The target is the IIA subunit of a PTS lactose/cellobiose transporter from Bacillota. The site is a largely helical surface where methionine, valine, cysteine and tyrosine side chains lie among polar and charged groups.

Target sequence: MKGLENILMELVCYAGNAKSMALQAVMKAENKDMEAAKEKLQDAKGELHKAHTIQTDLMTKEIQGEPIEKSILLIHAQDHFMAANTVIELAERFLRLYENFKR

Starting minibinder, 94 residues: SNIFEKLISGIDGEHPAIRLFLKLLLFALKQALETKDPEFRQNIIENAKSESKDLATDEDIKEALEKIDEAVELAAKDKKSVKKFIKVVEKALQ

Backbone model:
Amino acid sequence: MKGLENILMELVCYAGNAKSMALQAVMKAENKDMEAAKEKLQDAKGELHKAHTIQTDLMTKEIQGEPIEKSILLIHAQDHFMAANTVIELAERFLRLYENFKR
Amino acid sequence: SNIFEKLISGIDGEHPAIRLFLKLLLFALKQALETKDPEFRQNIIENAKSESKDLATDEDIKEALEKIDEAVELAAKDKKSVKKFIKVVEKALQ
Repeated sequence: MKGLENILMELVCYAGNAKSMALQAVMKAENKDMEAAKEKLQDAKGELHKAHTIQTDLMTKEIQGEPIEKSILLIHAQDHFMAANTVIELAERFLRLYENFKR
Repeated sequence: SNIFEKLISGIDGEHPAIRLFLKLLLFALKQALETKDPEFRQNIIENAKSESKDLATDEDIKEALEKIDEAVELAAKDKKSVKKFIKVVEKALQ
């Protein structure tokens, strides 16, 4: 049975994967492999979606009256989630820049 | 002899920071067995290094986490090594 600790660790891992894949996408664009870069960025977004699903489920439970324990692990997981969001948005912009200069 | 057991021998699996790191790592290693992406194992190396930096609050913990990071780099080379390392991590947590 999965408790809040395990759910938050999954959130941290999915967010970390998303961030790492987004950075890999930028590296592929730097090496002029735009098709691989776009594919890797889509993979990153898939991992972010898994993290977002966990976040949404937690928010839904809190809105329905189920208290969510506020802990350092929760803050840590939120930091990873927000960092992954930011990195993916920037990576998407970098891919667009490299695509424009390629022409 | 199992190189992963040697690398993390003497690590205090009861220390909260080390225990948290090992739990996160176990989840990531199991993901590495399920993936078809050969580059996914690079994710576990990068994620482990990032997390060990966050958790390294003193020199003793830093040394322990660096040994675990070294084991991650070795394990990430193939799925057979990942399976061996998973068993070592599970034993350290229990």

Every structure and binding change here was predicted and assessed by a computational model, not measured.

At the start, binder helix 2 laid Leu24 and Phe27 along the target stretch from Met9 to Tyr14. Helix 3 ran from Glu39, paired with target Lys28 and Lys40, past target Met21 to Glu51, which reached target His76 and His80.

E46A+E51R was predicted to be detrimental to binding relative to the starting design. On helix 3, binder Glu46 had hydrogen-bonded to target Ser20, and Glu51 to both target histidines. The mutant could not be placed reliably, so there were no new contacts to inspect. Losing those acceptors was a plausible cause, though neither mutation could be singled out. Both were dropped.

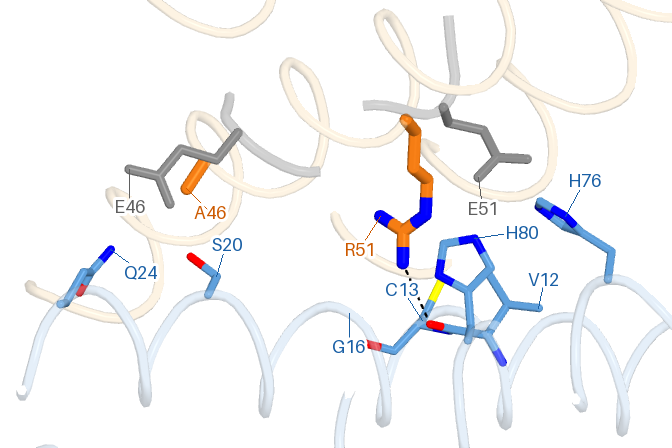
E46A+E51R near target Ser20, His76 and His80, with old side chains in gray, new ones in orange and target residues in blue. The close-ups each come from a single predicted structure, whose polar contacts are dashed; the text follows the consensus of the predictions, so the two can differ.

Introducing P16K+L55F raised predicted binding. Neither binder position had held a steady contact before. Now Phe55 on helix 3 rested against target Met9, while Lys16 on helix 2 just grazed target Glu5. Binder Leu20 and Leu24 picked up target Glu5 and Cys13 respectively, although binder Asp37 lost its salt bridge to target Lys40. Aromatic rings pair well with methionine, which may have helped, but the mutations were only tested together. This became the running best.

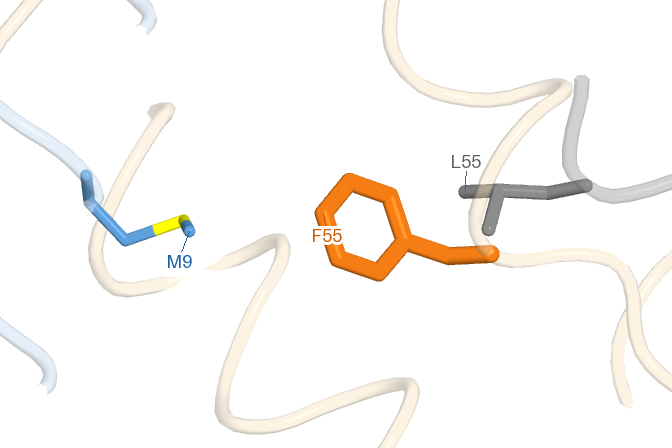
L55F beside target Met9.

The model's verdict on N43I+D54E, both on helix 3, was improved binding. Binder Asn43 had touched target Met21 and hydrogen-bonded to Gln24, whereas Ile43 nestled against both and against target Ser20. Binder Glu54 still leaned on target His76, but without the hydrogen bond Asp54 had made. Nonpolar packing beside the methionine may have outweighed the lost bonds. Both mutations were kept.

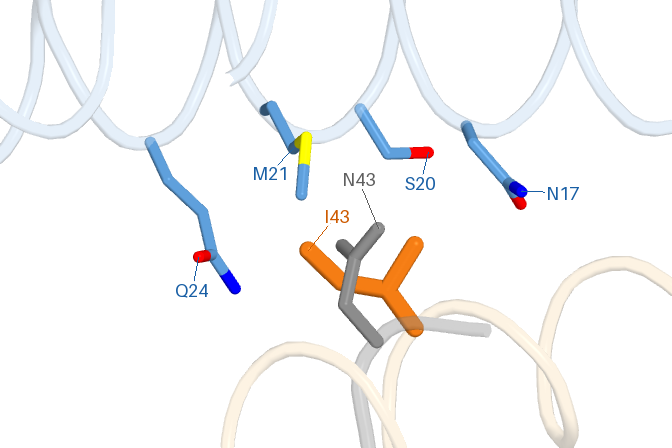
N43I with target Ser20, Met21 and Gln24.

With K23Y+F40K, modelled binding weakened. On helix 2, binder Lys23 gave up a salt bridge to target Glu5, and the tyrosine lay across target Glu5, Asn6 and Met9. On helix 3, Phe40 had covered target Asn17, Met21 and Glu47, but its lysine replacement only brushed target Asp43. Losing that aromatic cover looked costly, although this mutant alone could not assign blame. The running best stood.

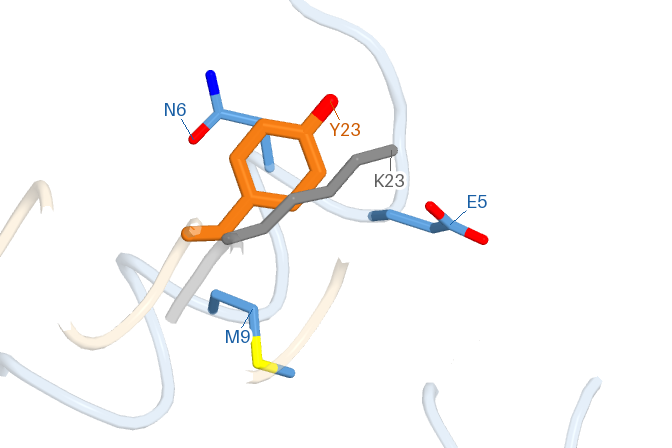
K23Y with target Glu5, Asn6 and Met9.

For F27R+V88L, computed binding was far lower, and the pair was discarded. Binder Phe27 had sat against target Glu10, Cys13 and Tyr14, while Val88 on helix 5 had no lasting target contact. No dependable bound arrangement emerged. I suspect a charged arginine suited that partly nonpolar patch poorly, but an effect of Leu88 on the binder's fold cannot be excluded.

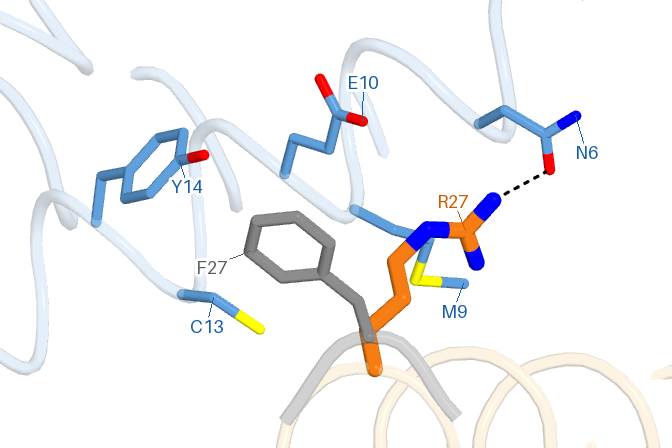
F27R near target Glu10, Cys13 and Tyr14.

The model's guess was that Q31I+F40N weakened binding. Binder Gln31 on helix 2 lost its hydrogen bond to target Asn17, with Ile31 touching target Tyr14 instead. Binder Asn40 kept contact with target Met21 and hydrogen-bonded to target Lys40 and Asp43, but no longer covered Asn17 or Glu47. Binder Phe27 also slid from target Cys13 and Tyr14 toward Asn6 and Met9. The new hydrogen bonds apparently did not repay the disturbed packing, and neither mutation was kept.

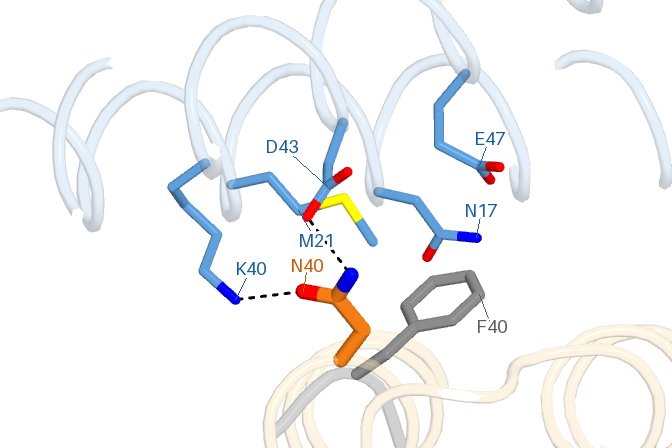
F40N among target Met21, Lys40, Asp43 and Glu47.

E54Q was predicted to be roughly neutral relative to the running best. Glutamate and glutamine both rested on target His76, suggesting that this helix 3 contact did not need a charge. Glu54 stayed.

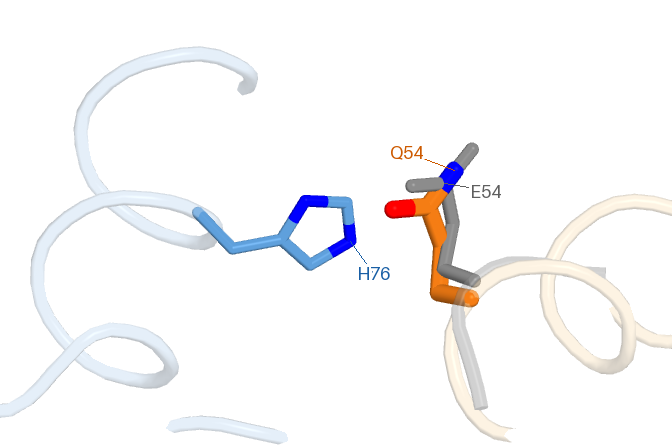
E54Q beside target His76.

Introducing E14K+Q31R raised computed binding. Binder position 14, in a loop, had no steady target contact with either side chain. Arg31 exchanged the glutamine's hydrogen bond to target Asn17 for a salt bridge with target Glu47, despite the like charge of target Lys50 nearby. Binder Ile44 and Asn47 meanwhile took up contact with Asn17. The salt bridge is the obvious candidate, though the loop's charge reversal could also have contributed. The pair was carried forward.

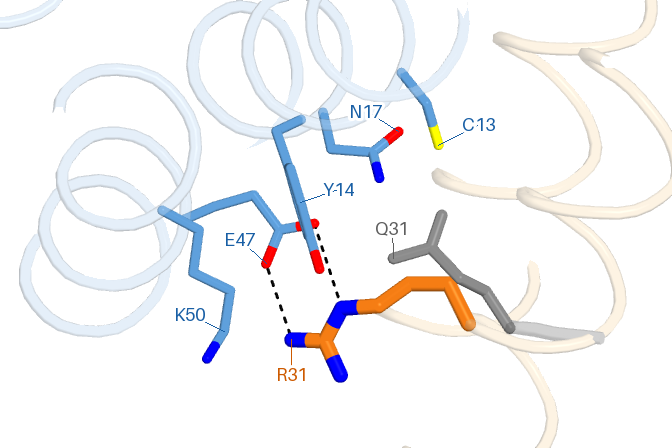
Q31R with target Asn17, Glu47 and Lys50.

Model output for K16I+E51Y showed severely impaired binding. Binder Lys16 had by now formed a salt bridge with target Glu5, and Ile16 offered nothing in its place. Tyr51 still touched target Val12 and hydrogen-bonded to its backbone, but lacked Glu51's bonds to target His76 and His80. Binder Glu54 took those over, seemingly without compensating for the loss of the charged side chains. The running best was unchanged.

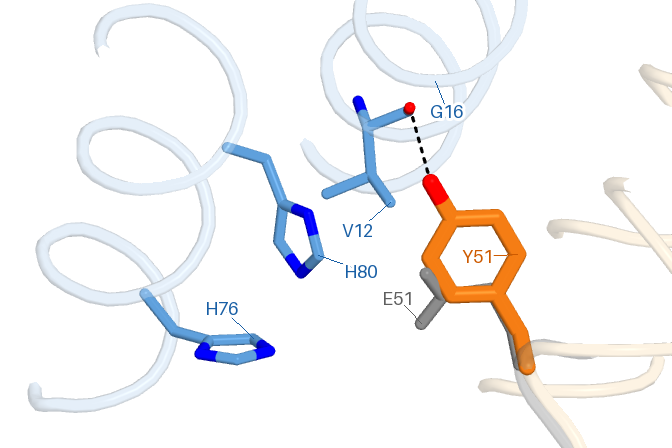
E51Y near target Val12, His76 and His80.

With I44Y, predicted binding fell sharply. Binder Ile44 on helix 3 had fitted against target Asn17, and the mutant gave no trustworthy complex. The larger ring may simply have lacked room, but there were no contacts to confirm that. Ile44 was retained.

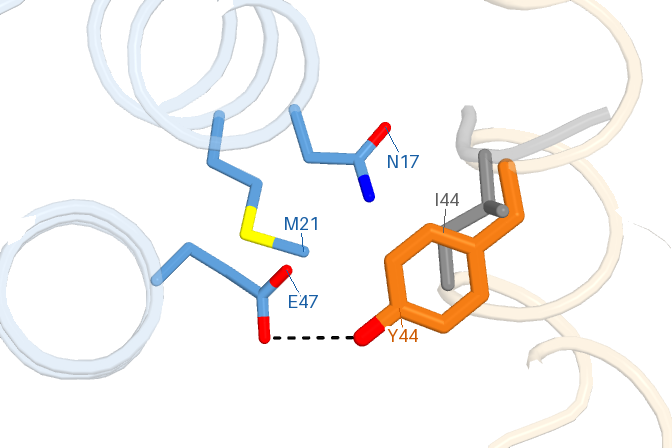
I44Y near target Asn17, Met21 and Glu47.

For I43Q+E51H, modelled binding was lower. Binder Ile43 had lain against target Met21 and Gln24, whereas Gln43 turned to hydrogen-bond with target Lys40. His51 kept the contact with target Val12 but bonded to neither target histidine. Either the lost nonpolar packing or the missing carboxylate could explain the drop, and both mutations were set aside.

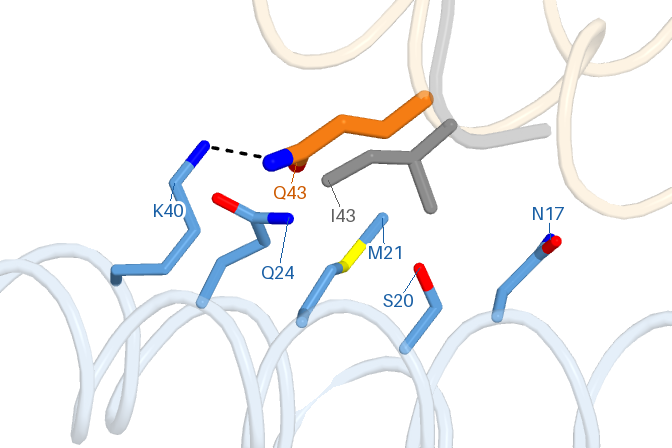
I43Q with target Met21, Gln24 and Lys40.

The prediction for K23Y alone was stronger binding. Binder Lys23 had paired with target Glu5 and touched Asn6. Tyr23 spread over target Asn6, Met9 and Glu10 and hydrogen-bonded to Glu10, while binder Lys16 still supplied a partner for Glu5. A broad ring with a polar tip seems to suit this mixed surface. That also points to F40K as the liability in the earlier pair, although the background had since changed. This mutant became the running best.

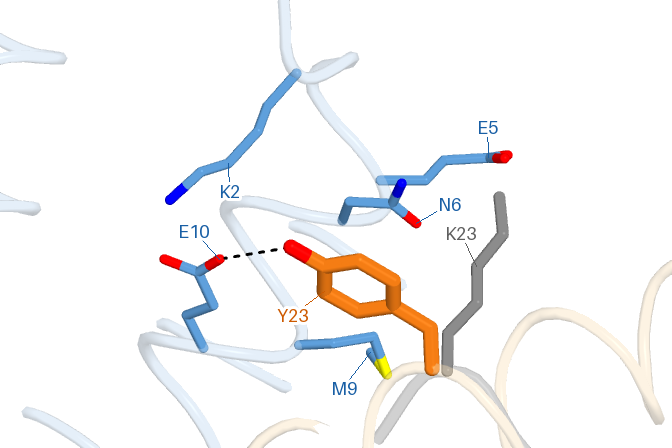
K23Y with target Glu5, Asn6, Met9 and Glu10.

F27M was expected to be strongly detrimental relative to the running best. Binder Met27 reached target Glu10 but lost the ring's hold on Cys13 and Tyr14, and binder Leu24 also came off Cys13. Together with the arginine mutant, this suggests the position needs the ring's shape as well as hydrophobicity. Phe27 stayed.

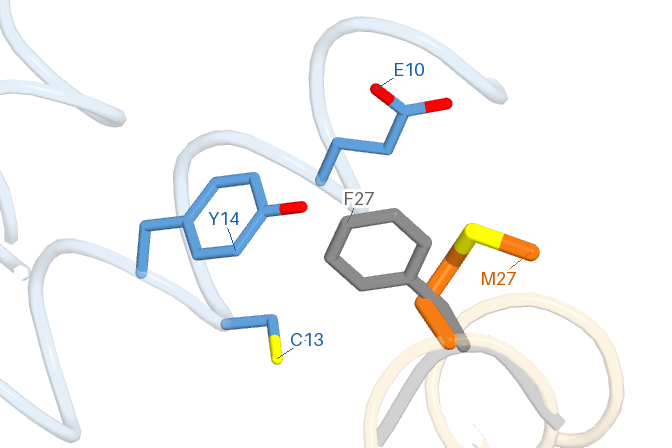
F27M with target Glu10, Cys13 and Tyr14.

Introducing E51N lowered predicted binding, so it was dropped. The shorter, neutral binder Asn51 only skimmed target Val12 and His80, where Glu51 had packed against Val12 and bonded to both target histidines. No replacement tried here was seen to preserve those bonds, so glutamate's reach, its charge or both probably mattered.

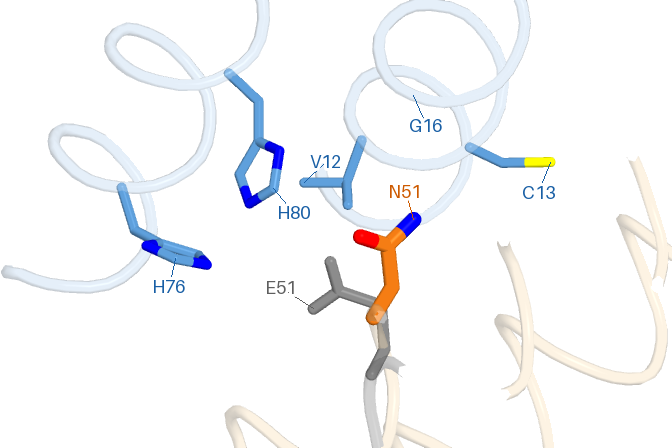
E51N near target Val12, His76 and His80.

The model reported greatly impaired binding for A28V. Binder Ala28 on helix 2 had lightly touched target Cys13, and Val28 made no stable contact. Binder Tyr23 lost its packing and hydrogen bond with target Glu10, and Leu24 left target Cys13. The bulkier, branched side chain may have nudged the helix out of position, since the direct contact seems too slight to explain the loss. Alanine was kept.

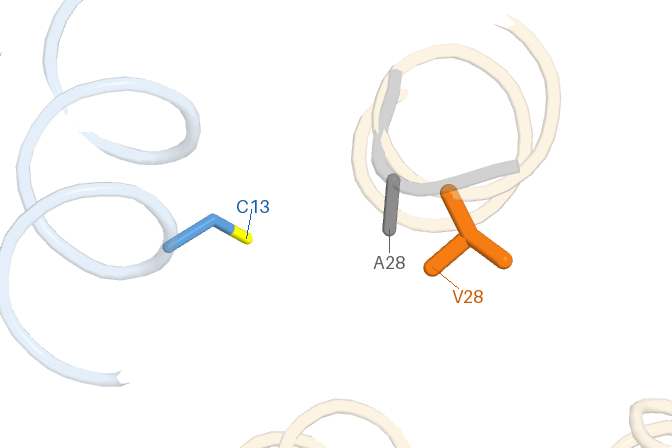
A28V beside target Cys13.

With I43L, computed binding held about steady. Binder Leu43 covered target Met21 and Gln24 as isoleucine had, and added target Ser20 to no clear benefit. Either aliphatic shape appeared acceptable, and Ile43 remained.

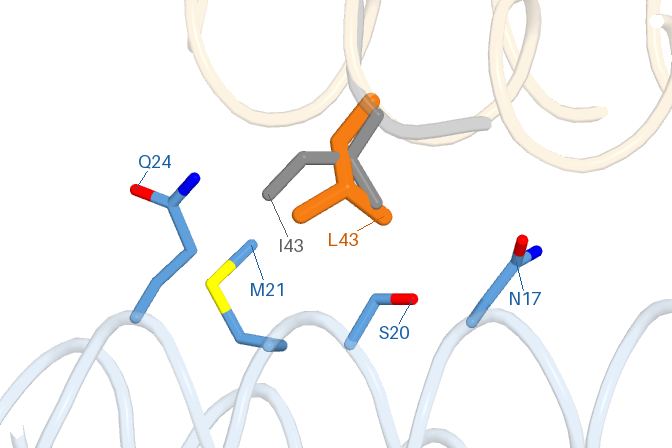
I43L with target Ser20, Met21 and Gln24.

The best design overall carried E14K+P16K+K23Y+Q31R+N43I+D54E+L55F. It was predicted to bind far better than the start, with a confidently modelled interface.

Final sequence: SNIFEKLISGIDGKHKAIRLFLYLLLFALKRALETKDPEFRQIIIENAKSESKEFATDEDIKEALEKIDEAVELAAKDKKSVKKFIKVVEKALQ

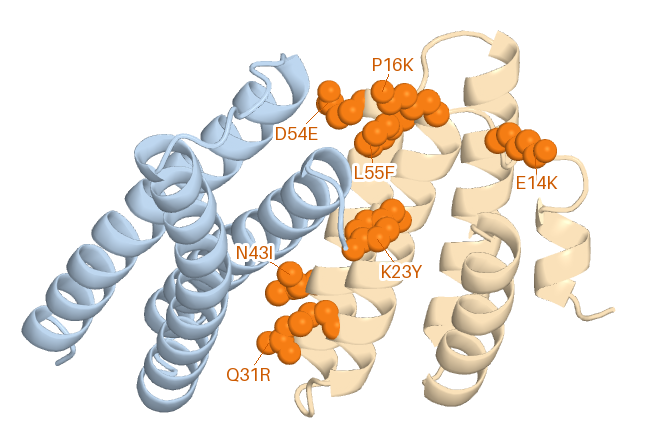
The final complex, with the target in pale blue, the binder in pale orange and side chains that differ from the start as orange spheres.

For this target, the predictions favored nonpolar packing from both binder helices, supported by well-placed polar groups. On helix 2, that meant Phe27 against target Cys13 and Tyr14, Tyr23 across target Met9 and Glu10, Leu24 beside them and a small alanine at 28. On helix 3, it meant Phe40 and either isoleucine or leucine at 43 around target Met21, Ile44 against target Asn17 and Phe55 on target Met9.

Among polar contacts, they favored binder Glu51 reaching target His76 and His80, while position 54 accepted glutamate or glutamine. Binder Lys16 and Arg31 paired with target Glu5 and Glu47, though neither was tested alone. Binder Glu39, facing target Lys28 and Lys40, and Asn47, bonded to target Gly16, Asn17 and Ser20, were never varied. The predictions argued against adding bulk at binder positions 28 or 44, removing the ring at 27 or replacing Glu51, and, less certainly, against polar side chains at 40 and 43.